# Mutations in a minibinder against NADH-quinone oxidoreductase subunit F

The target was NADH-quinone oxidoreductase subunit F from Pseudomonadota, or possibly one domain of it.

Target sequence: MSYYQRHIFFCTNCREDGNCCENYGASQIRAYAKQRAKELGITGKGGVRVNTAGCLDRCNEGPVAVVYPEGVWYTYVDEQDVEEILQEHLVHGRVVERLRI

Starting sequence of the 92-residue minibinder: SEAVRKLIFDFLKKIRFEIPKYLSAEQVLELIPRLRAEAERGAREGSGGAIDAMLDAVAEVASDPKNREKIKAIVRARAREFFRELERLLRQ

The predicted pose of the binder on its target:
Amino acid sequence: MSYYQRHIFFCTNCREDGNCCENYGASQIRAYAKQRAKELGITGKGGVRVNTAGCLDRCNEGPVAVVYPEGVWYTYVDEQDVEEILQEHLVHGRVVERLRI
Amino acid sequence: SEAVRKLIFDFLKKIRFEIPKYLSAEQVLELIPRLRAEAERGAREGSGGAIDAMLDAVAEVASDPKNREKIKAIVRARAREFFRELERLLRQ
């Protein structure tokens, strides 16, 4: 599929009307995910990539992230949710259904 | 259980939606995990004192008295709803 085994994109788009993923700390959450991926030793070619993205056209569903190649969309409320996405989906390929949108 | 985890997540989503009007993103990220911990403890041990502990967390995170009272009202209402739904779930 791609250069990376799995790729997660965090929406960090911000609008003035309060439907902004940054109102929920999306940049801090993405930074957490990136650091955790490094700590787990899963980054680099053939591994896991953690990116920001501009508008992913779903900001009205709260902060969102999408994981490829599976094309699974998530929302989250804190770092614990994101850690679960990392451990279950990015490491092991298991979809976290409770967070899926 | 997965049903309990989903119920807690739904509760936290409602709070997350309402509180950014009164808190910075950093304050939201500090508060939400503390509310999750109290919801989880309440689910294991019963809800006694859980709402009071959540309101204490709000008081600690929110320094502006007007915003604090608004956030407390939101959290109290949503937590009462959550614990009623939790009790219904656990009685099955």
């Amino acid at each position: 599929m791609s250069y990376y085994q799995r790729h997660i994109f965090f929406c960090t788009n911000c609008r003035e009307d309060g439907n902004c993923c940054e109102n929920y700390g999306a940049s801090q959450i993405r930074a957490y995910a990136k650091q955790r991926a490094k700590e787990l030793g899963i980054t680099g070619k053939g591994g896991v990539r953690v990116n920001t993205a501009g508008c992913l056209d779903r900001c009205n569903e709260g902060p969102v992230a999408v994981v490829y190649p599976e094309g699974v969309w998530y929302t989250y409320v804190d770092e614990q949710d994101v850690e679960e996405i990392l451990q279950e989906h990015l490491v092991h390929g298991r979809v976290v259904e409770r967070l899926r949108i | 259980s997965e049903a309990v985890r989903k119920l807690i997540f739904d509760f936290l989503k409602k709070i997350r939606f309402e509180i950014p009007k009164y808190l910075s993103a950093e304050q939201v990220l500090e508060l939400i995990p503390r509310l999750r911990a109290e919801a989880e403890r309440g689910a294991r041990e019963g809800s006694g004192g859980a709402i009071d502990a959540m309101l204490d967390a709000v008081a600690e995170v929110a320094s502006d008295p007007k915003n604090r009272e608004k956030i407390k009202a939101i959290v109290r209402a949503r937590a009462r709803e959550f614990f009623r739904e939790l009790e219904r779930l656990l009685r099955q």

The site centred on the target loop from Thr75 to Asp78. On one side lay target Tyr24, Gly25, Gln28 and Ile29, and on the other a charged patch including Asp81, Glu84 and Arg98. The binder faced this surface with its first two helices.

Each mutant was made from and compared with the best design so far, called the reference. All structures and binding outcomes were computed predictions, with no experiment behind them.

## L29K and E40L

Binder Leu29, in helix 2, lay against target Gly25, Gln28 and Ile29, while binder Glu40 only grazed target Gln80. The L29K/E40L variant was predicted to bind the target far worse. It could not be placed reliably on the site. A charge in place of a packed leucine was a plausible cause, but the two mutations were not separated.

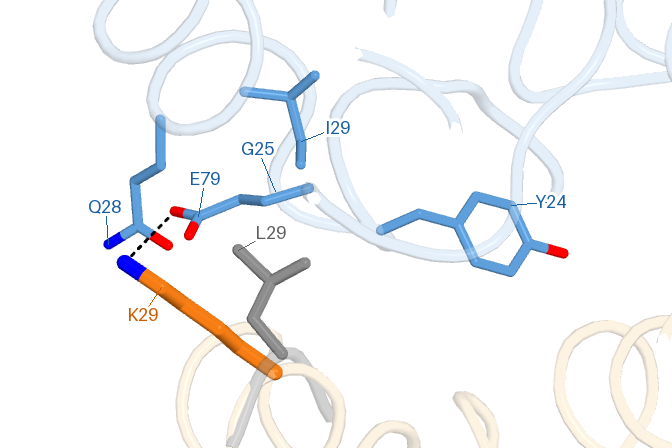
L29K is shown with the old side chain in gray, the new one in orange, and target Tyr24, Gly25, Gln28, Ile29 and Glu79 in blue. In every panel, a dashed line is a polar contact in that particular model; the discussion ignores those that don't recur across predictions.

## L29S

L29S alone put a small polar residue where the same leucine met target Gly25, Gln28 and Ile29. The modelled complex was much looser than with the reference. Serine only brushed the target, and binder Ile32 lost contact with target Asp78, although binder Ala25 now met target Asn23. Position 29 seemed to need a sizeable nonpolar side chain.

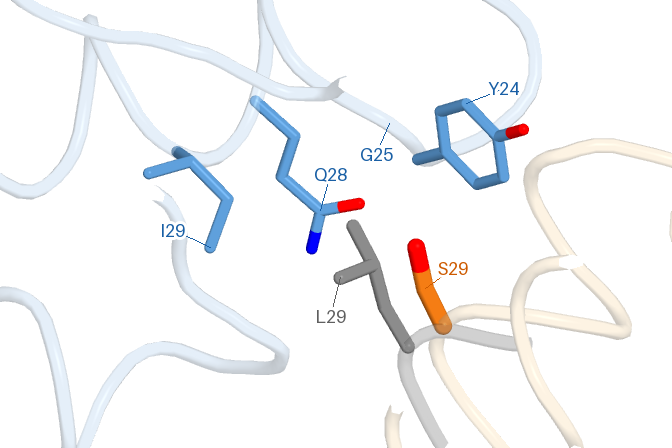
L29S is shown beside target Tyr24, Gly25, Gln28 and Ile29.

## R16F

Binder Arg16, in helix 1, rested on target Tyr24, Pro63 and Val77 and hydrogen-bonded to Thr75 and the Tyr76 backbone. The R16F form was predicted to perform worse than the reference. Phenylalanine kept the packing but lost the hydrogen bonds. Binder Lys13 picked up bonds to target Thr75 and the Glu61 backbone, which apparently did not make up for the loss.

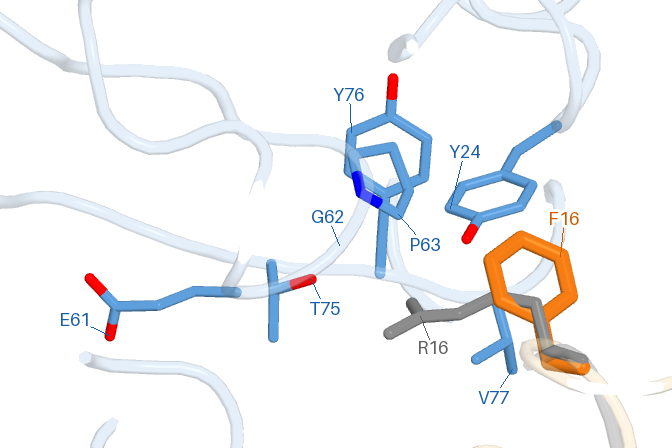
R16F is shown with target residues including Tyr24, Pro63, Thr75, Tyr76 and Val77.

## K13M

Binder Lys13, in helix 1, made only glancing contact with target Val77 in the reference. K13M pushed predicted binding downward. Methionine packed against that valine, but binder Arg16 lost its hydrogen bond to target Thr75. The added nonpolar contact was probably worth less than the polar arrangement it disturbed.

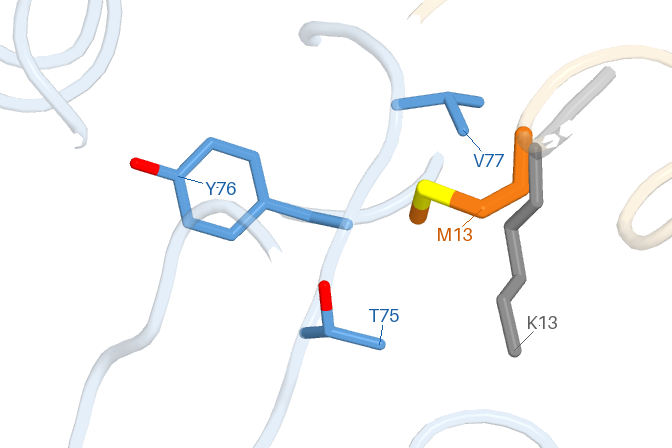
K13M is shown beside target Thr75, Tyr76 and Val77.

## I32Y

Binder Ile32, in helix 2, sat against target Val77 and Asp78. When I32Y was put into the binder, predicted affinity fell sharply. Tyrosine retained the contact with the valine alone, suggesting that its long, flat side chain fitted poorly in a space suited to a compact, branched one.

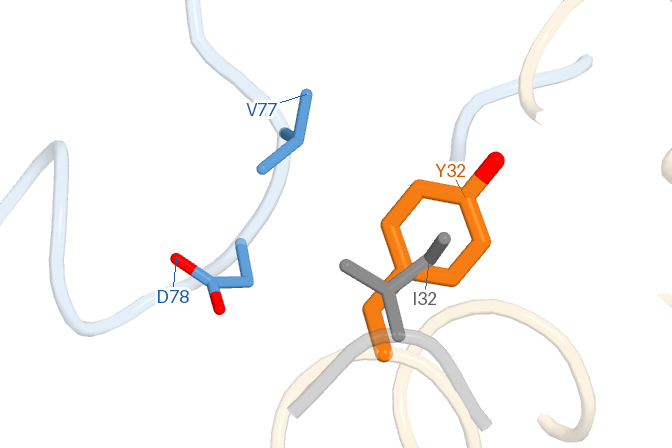
I32Y is shown beside target Val77 and Asp78.

## R36V

Binder Arg36, in helix 2, formed salt bridges with target Asp78 and Asp81, and both packed against and hydrogen-bonded to Gln80. It also lay near the like charge of target Arg98. The R36V variant was expected to bind far worse. No dependable bound arrangement emerged, probably because a short nonpolar side chain could not engage the aspartates.

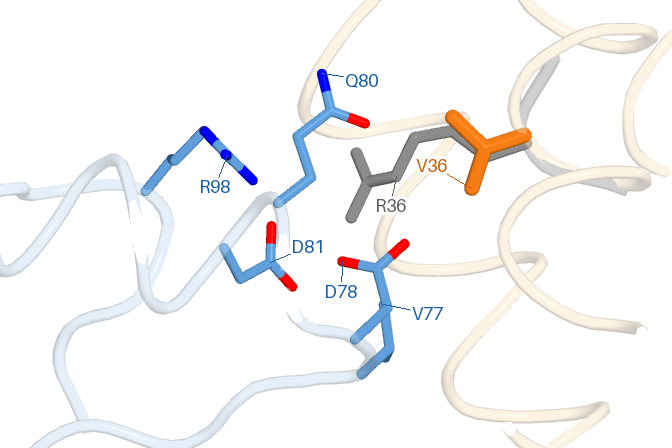
R36V is laid onto the reference pose beside target Val77, Asp78, Gln80, Asp81 and Arg98.

## L12F

Binder Leu12, in helix 1, packed against target Val77. The complex bearing L12F was predicted to be much looser than with the reference, and its geometry was uncertain. Since both residues were hydrophobic, shape was the likely problem: a rigid ring may have crowded the centre of the interface.

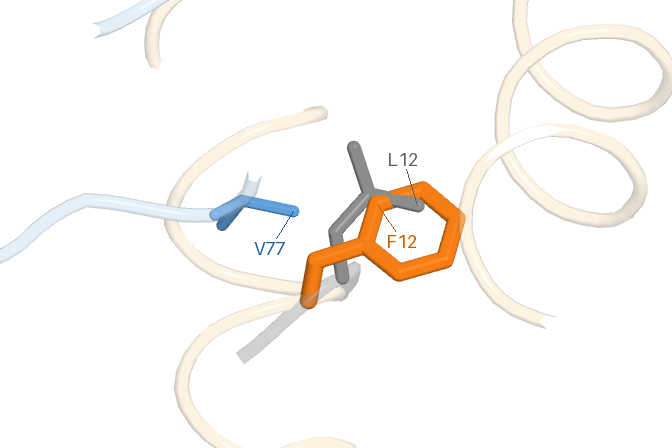
L12F is shown beside target Val77.

## A25H

Binder Ala25, in helix 2, lay at the rim of the interface, lightly touching target Glu22, Asn23, Gly25 and Gln28. The A25H form was computed to perform worse than the reference. Histidine made fuller contact with target Asn23 and Gly25, so the contacts alone did not explain the decline.

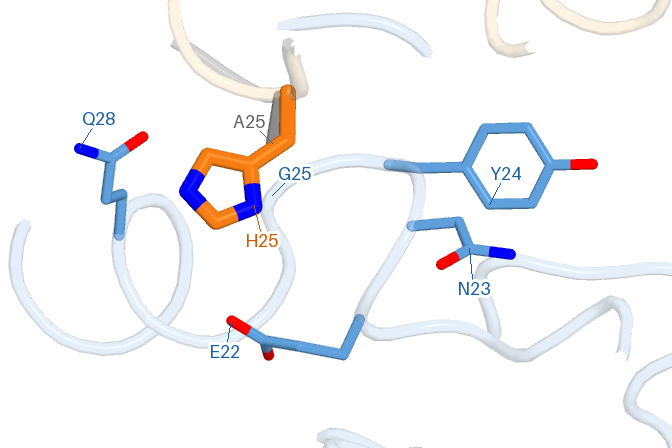
A25H is shown beside target Glu22, Asn23, Tyr24, Gly25 and Gln28.

## R36N

R36N placed a neutral amide where the binder's arginine had paired with target Asp78 and Asp81. The mutation pushed predicted binding steeply downward, leaving the binder with no well-defined position on the target. Taken with the valine result, this suggested that polarity alone was insufficient and that arginine's charge, reach or both mattered.

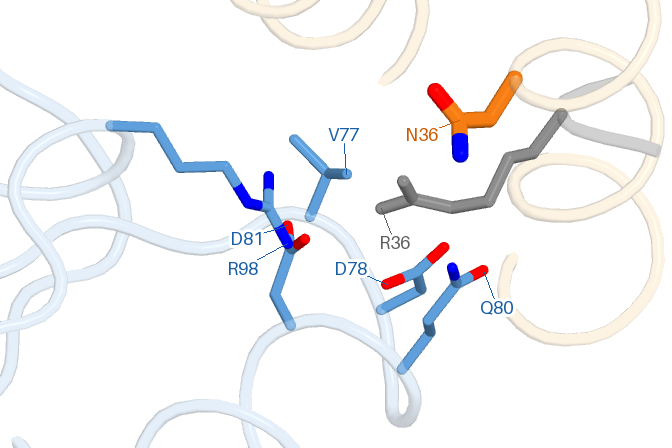
R36N is shown beside target Val77, Asp78, Gln80, Asp81 and Arg98.

## P20V

Binder Pro20, in helix 1, rested against target Tyr24. When P20V was put into the binder, predicted affinity rose, and this mutant became the reference. Valine kept the tyrosine contact and added one with target Asn23. Elsewhere, binder Arg16 lost its hydrogen bond to target Thr75, and binder Ile32 its contact with target Asp78. The broader packing may have outweighed these losses. Replacing proline, which cannot donate a backbone hydrogen bond, may also have made the helix more regular.

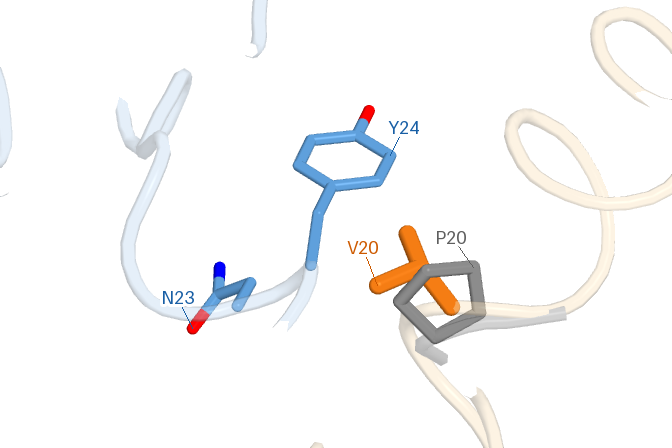
P20V is shown beside target Asn23 and Tyr24.

## F9W and P33G

Binder Phe9, in helix 1, nestled among target Thr75, Tyr76, Val77, Asp81 and Leu99, while binder Pro33, in helix 2, lay against target Asp78. The F9W/P33G variant was predicted to bind far worse than the reference. Tryptophan hydrogen-bonded to target Asp81 but no longer packed against it or Tyr76, and glycine hardly reached target Asp78. The larger ring may have fitted badly, or glycine may have loosened the helix; their effects could not be told apart.

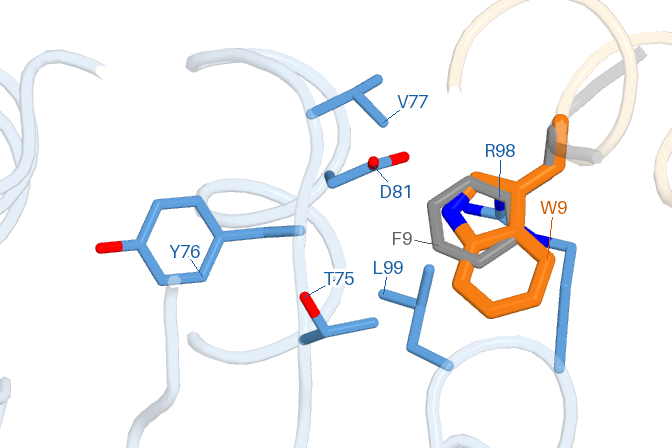
F9W is shown beside target Thr75, Tyr76, Val77, Asp81, Arg98 and Leu99.

## V28L

Binder Val28, in helix 2, had no consistent contact with the target. The modelled complex bearing V28L was tighter than with the reference, and the mutation was carried forward with P20V. Leucine reached target Tyr24, which binder Val20 also touched. Its extra length probably closed a gap and covered more of the aromatic ring with nonpolar surface.

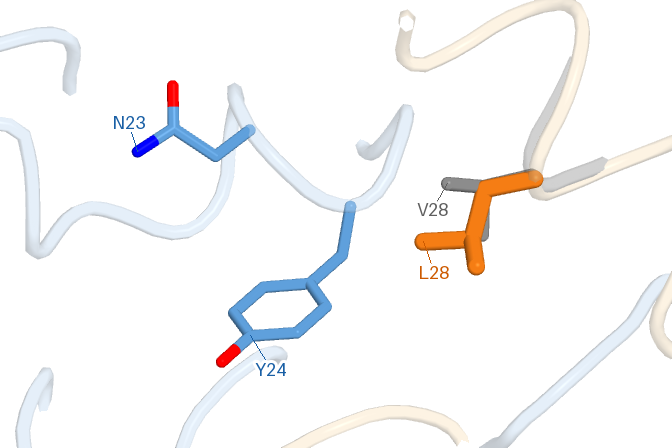
V28L is shown beside target Asn23 and Tyr24.

## K6E and L29R

Binder Lys6, in helix 1, only skimmed target Arg98, whereas binder Leu29 lay against target Gly25, Gln28 and Ile29. In the prediction, the K6E/L29R form performed far worse than the reference. Glutamate made no salt bridge to target Arg98. The new arginine kept only the contact with target Gln28, and binder Pro33 came away from target Asp78. Neither mutation was tested alone, but the result agreed with the earlier ones in suggesting that position 29 tolerated polar or charged side chains poorly.

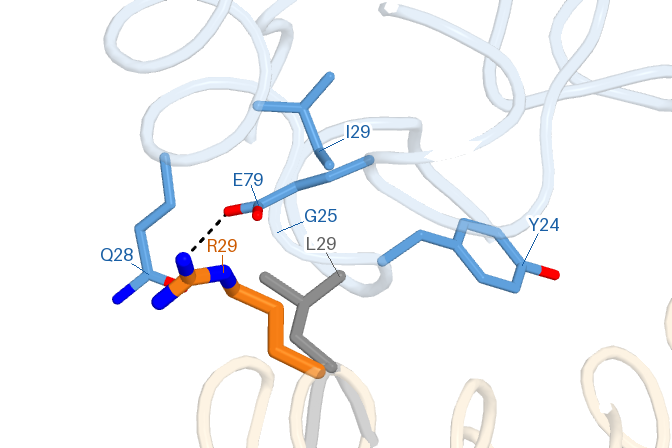
L29R is shown beside target Tyr24, Gly25, Gln28, Ile29 and Glu79.

## R16Q and K66A

In the reference, binder Arg16 touched target Tyr24, Pro63 and Val77 and hydrogen-bonded to the Tyr76 backbone. Binder Lys66, in helix 4, had no lasting target contact. Together, R16Q and K66A pushed predicted binding upward, and both joined the reference.

Glutamine gave up target Pro63 but kept the other contacts, including the backbone bond. Binder Lys13 now packed against target Thr75 and hydrogen-bonded to it and to the Gly62 backbone, while binder Ala66 stayed out of the interface. A shorter, neutral neighbour may have let the lysine approach the target, although this double mutant alone could not assign the gain to either mutation.

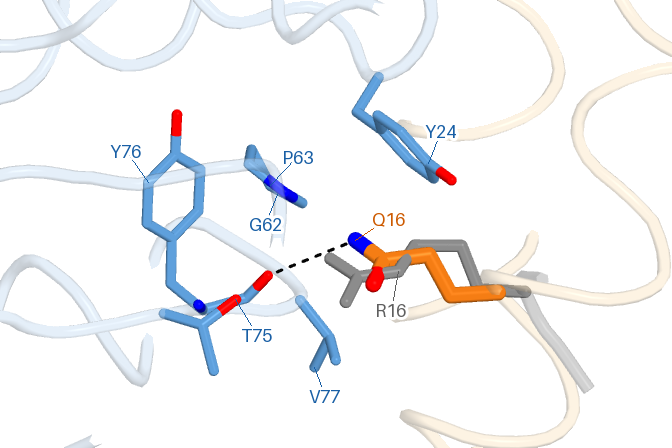
R16Q is shown beside target Tyr24, Gly62, Pro63, Thr75, Tyr76 and Val77.

## Q16M

Binder Gln16 lay against target Tyr24 and Val77 and hydrogen-bonded to the Tyr76 backbone. The Q16M variant was expected to bind far worse than the reference. It had no reliable placement on the site. Methionine is similar in size to glutamine but lacks its amide, so it may have covered a polar backbone group of the target without offering it a partner.

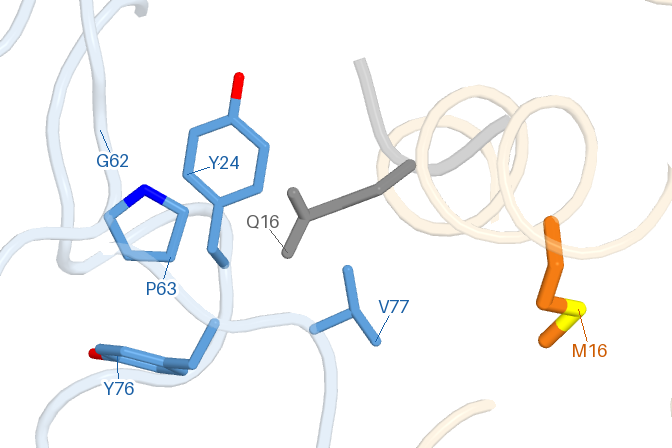
Q16M is laid onto the reference pose beside target Tyr24, Gly62, Pro63, Tyr76 and Val77.

## Q16R

Q16R restored arginine where the binder's glutamine met target Tyr24, Tyr76 and Val77, leaving K66A in place. The complex was predicted to be looser than with the reference. Arginine regained target Pro63 and kept the backbone bond, but binder Lys13 lost its interactions with target Gly62 and Thr75. This reversal isolated position 16 and showed that the predictions preferred glutamine itself, probably because arginine crowded or repelled the lysine one helical turn away.

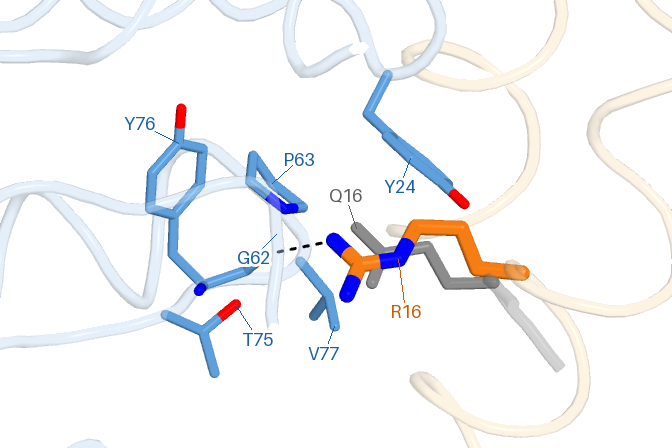
Q16R is shown beside target Tyr24, Gly62, Pro63, Thr75, Tyr76 and Val77.

## Q16L

Q16L offered a branched hydrocarbon in place of the binder amide that bonded to the target Tyr76 backbone. With this mutation in the binder, predicted affinity fell sharply. The bound arrangement was too uncertain to read contacts from. Phenylalanine, methionine and leucine had each fallen behind their references, which suggested that this position needed a hydrogen-bonding group despite its nonpolar neighbours.

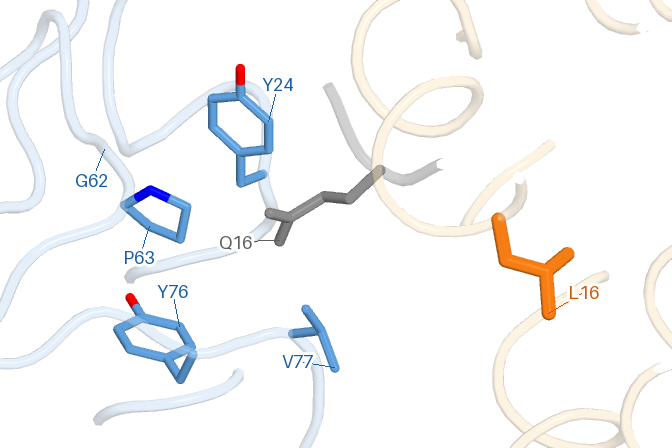
Q16L is laid onto the reference pose beside target Tyr24, Gly62, Pro63, Tyr76 and Val77.

## A53R

Binder Ala53, in helix 3, made no regular contact with the target. The A53R variant was predicted to bind about as well as the reference and was not kept. Arginine also stayed clear of the site, which was probably why so large a change in size and charge mattered so little.

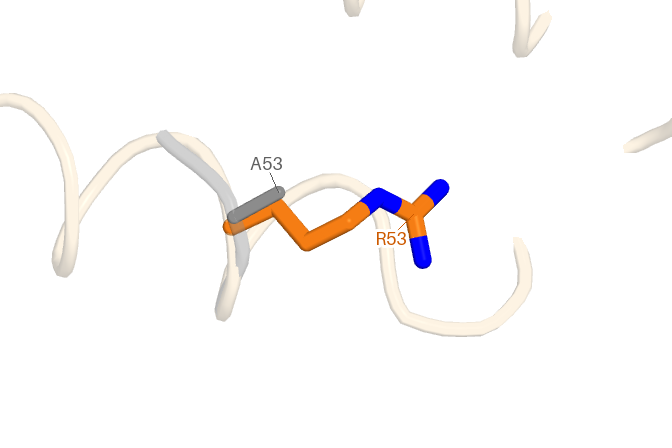
A53R is shown with no target residue near enough to be drawn.

## A25Q

In this reference, binder Ala25 grazed target Glu22, Asn23, Tyr24 and Gly25. The modelled complex bearing A25Q was about as tight as with the reference, so alanine stayed. Glutamine packed against target Glu22 and Gly25 and hydrogen-bonded to the Glu22 backbone. At the rim, such a bond may only have repaid the cost of displacing water and ordering a flexible side chain. As with histidine, more contact here brought no predicted gain.

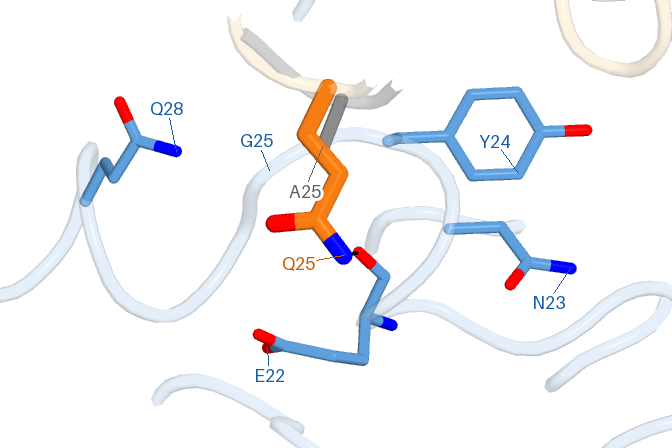
A25Q is shown beside target Glu22, Asn23, Tyr24, Gly25 and Gln28.

## The final design

The best design overall carried R16Q, P20V, V28L and K66A, and it was predicted to bind far better than the starting design.

Final sequence: SEAVRKLIFDFLKKIQFEIVKYLSAEQLLELIPRLRAEAERGAREGSGGAIDAMLDAVAEVASDPANREKIKAIVRARAREFFRELERLLRQ

Its modelled interface was well defined, with both of the binder's first two helices meeting target Val77 and Tyr24.

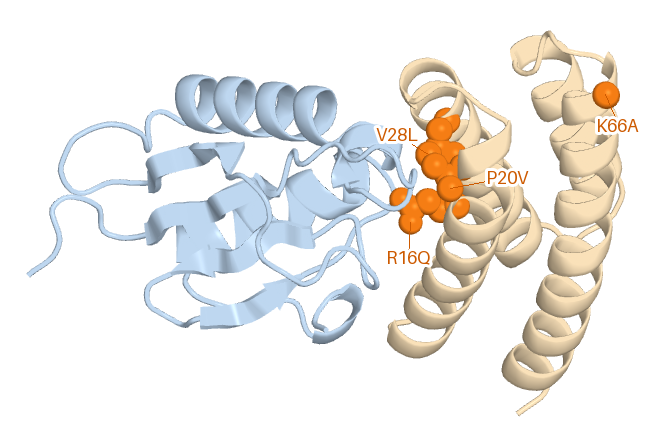
The final complex is shown with the target in pale blue, the binder in pale orange, and the side chains that differ from the start as orange spheres.

## What this target wanted from a binder

The predictions favored a closely fitted nonpolar centre, with binder Phe9, Leu12 and Ile32 around target Val77. Aromatic replacements at positions 12 and 32 were strongly disfavored, as was Trp9 combined with Gly33. On one flank, they favored binder Val20 and Leu28 against target Tyr24, and binder Leu29 against target Gly25, Gln28 and Ile29. Every mutant with a polar or charged residue at binder position 29 fared far worse.

On the other flank, the predictions favored a long, positive side chain at binder position 36 to pair with target Asp78 and Asp81, and strongly disfavored shorter, neutral ones. Binder Arg5 added a salt bridge to target Glu84, though it was never varied. At binder position 16, they favored glutamine, which bonded to the target Tyr76 backbone and seemed to leave binder Lys13 free to reach target Gly62 and Thr75. Nonpolar replacements at positions 13 and 16 were disfavored, and larger side chains at positions 25 and 53 offered no predicted benefit.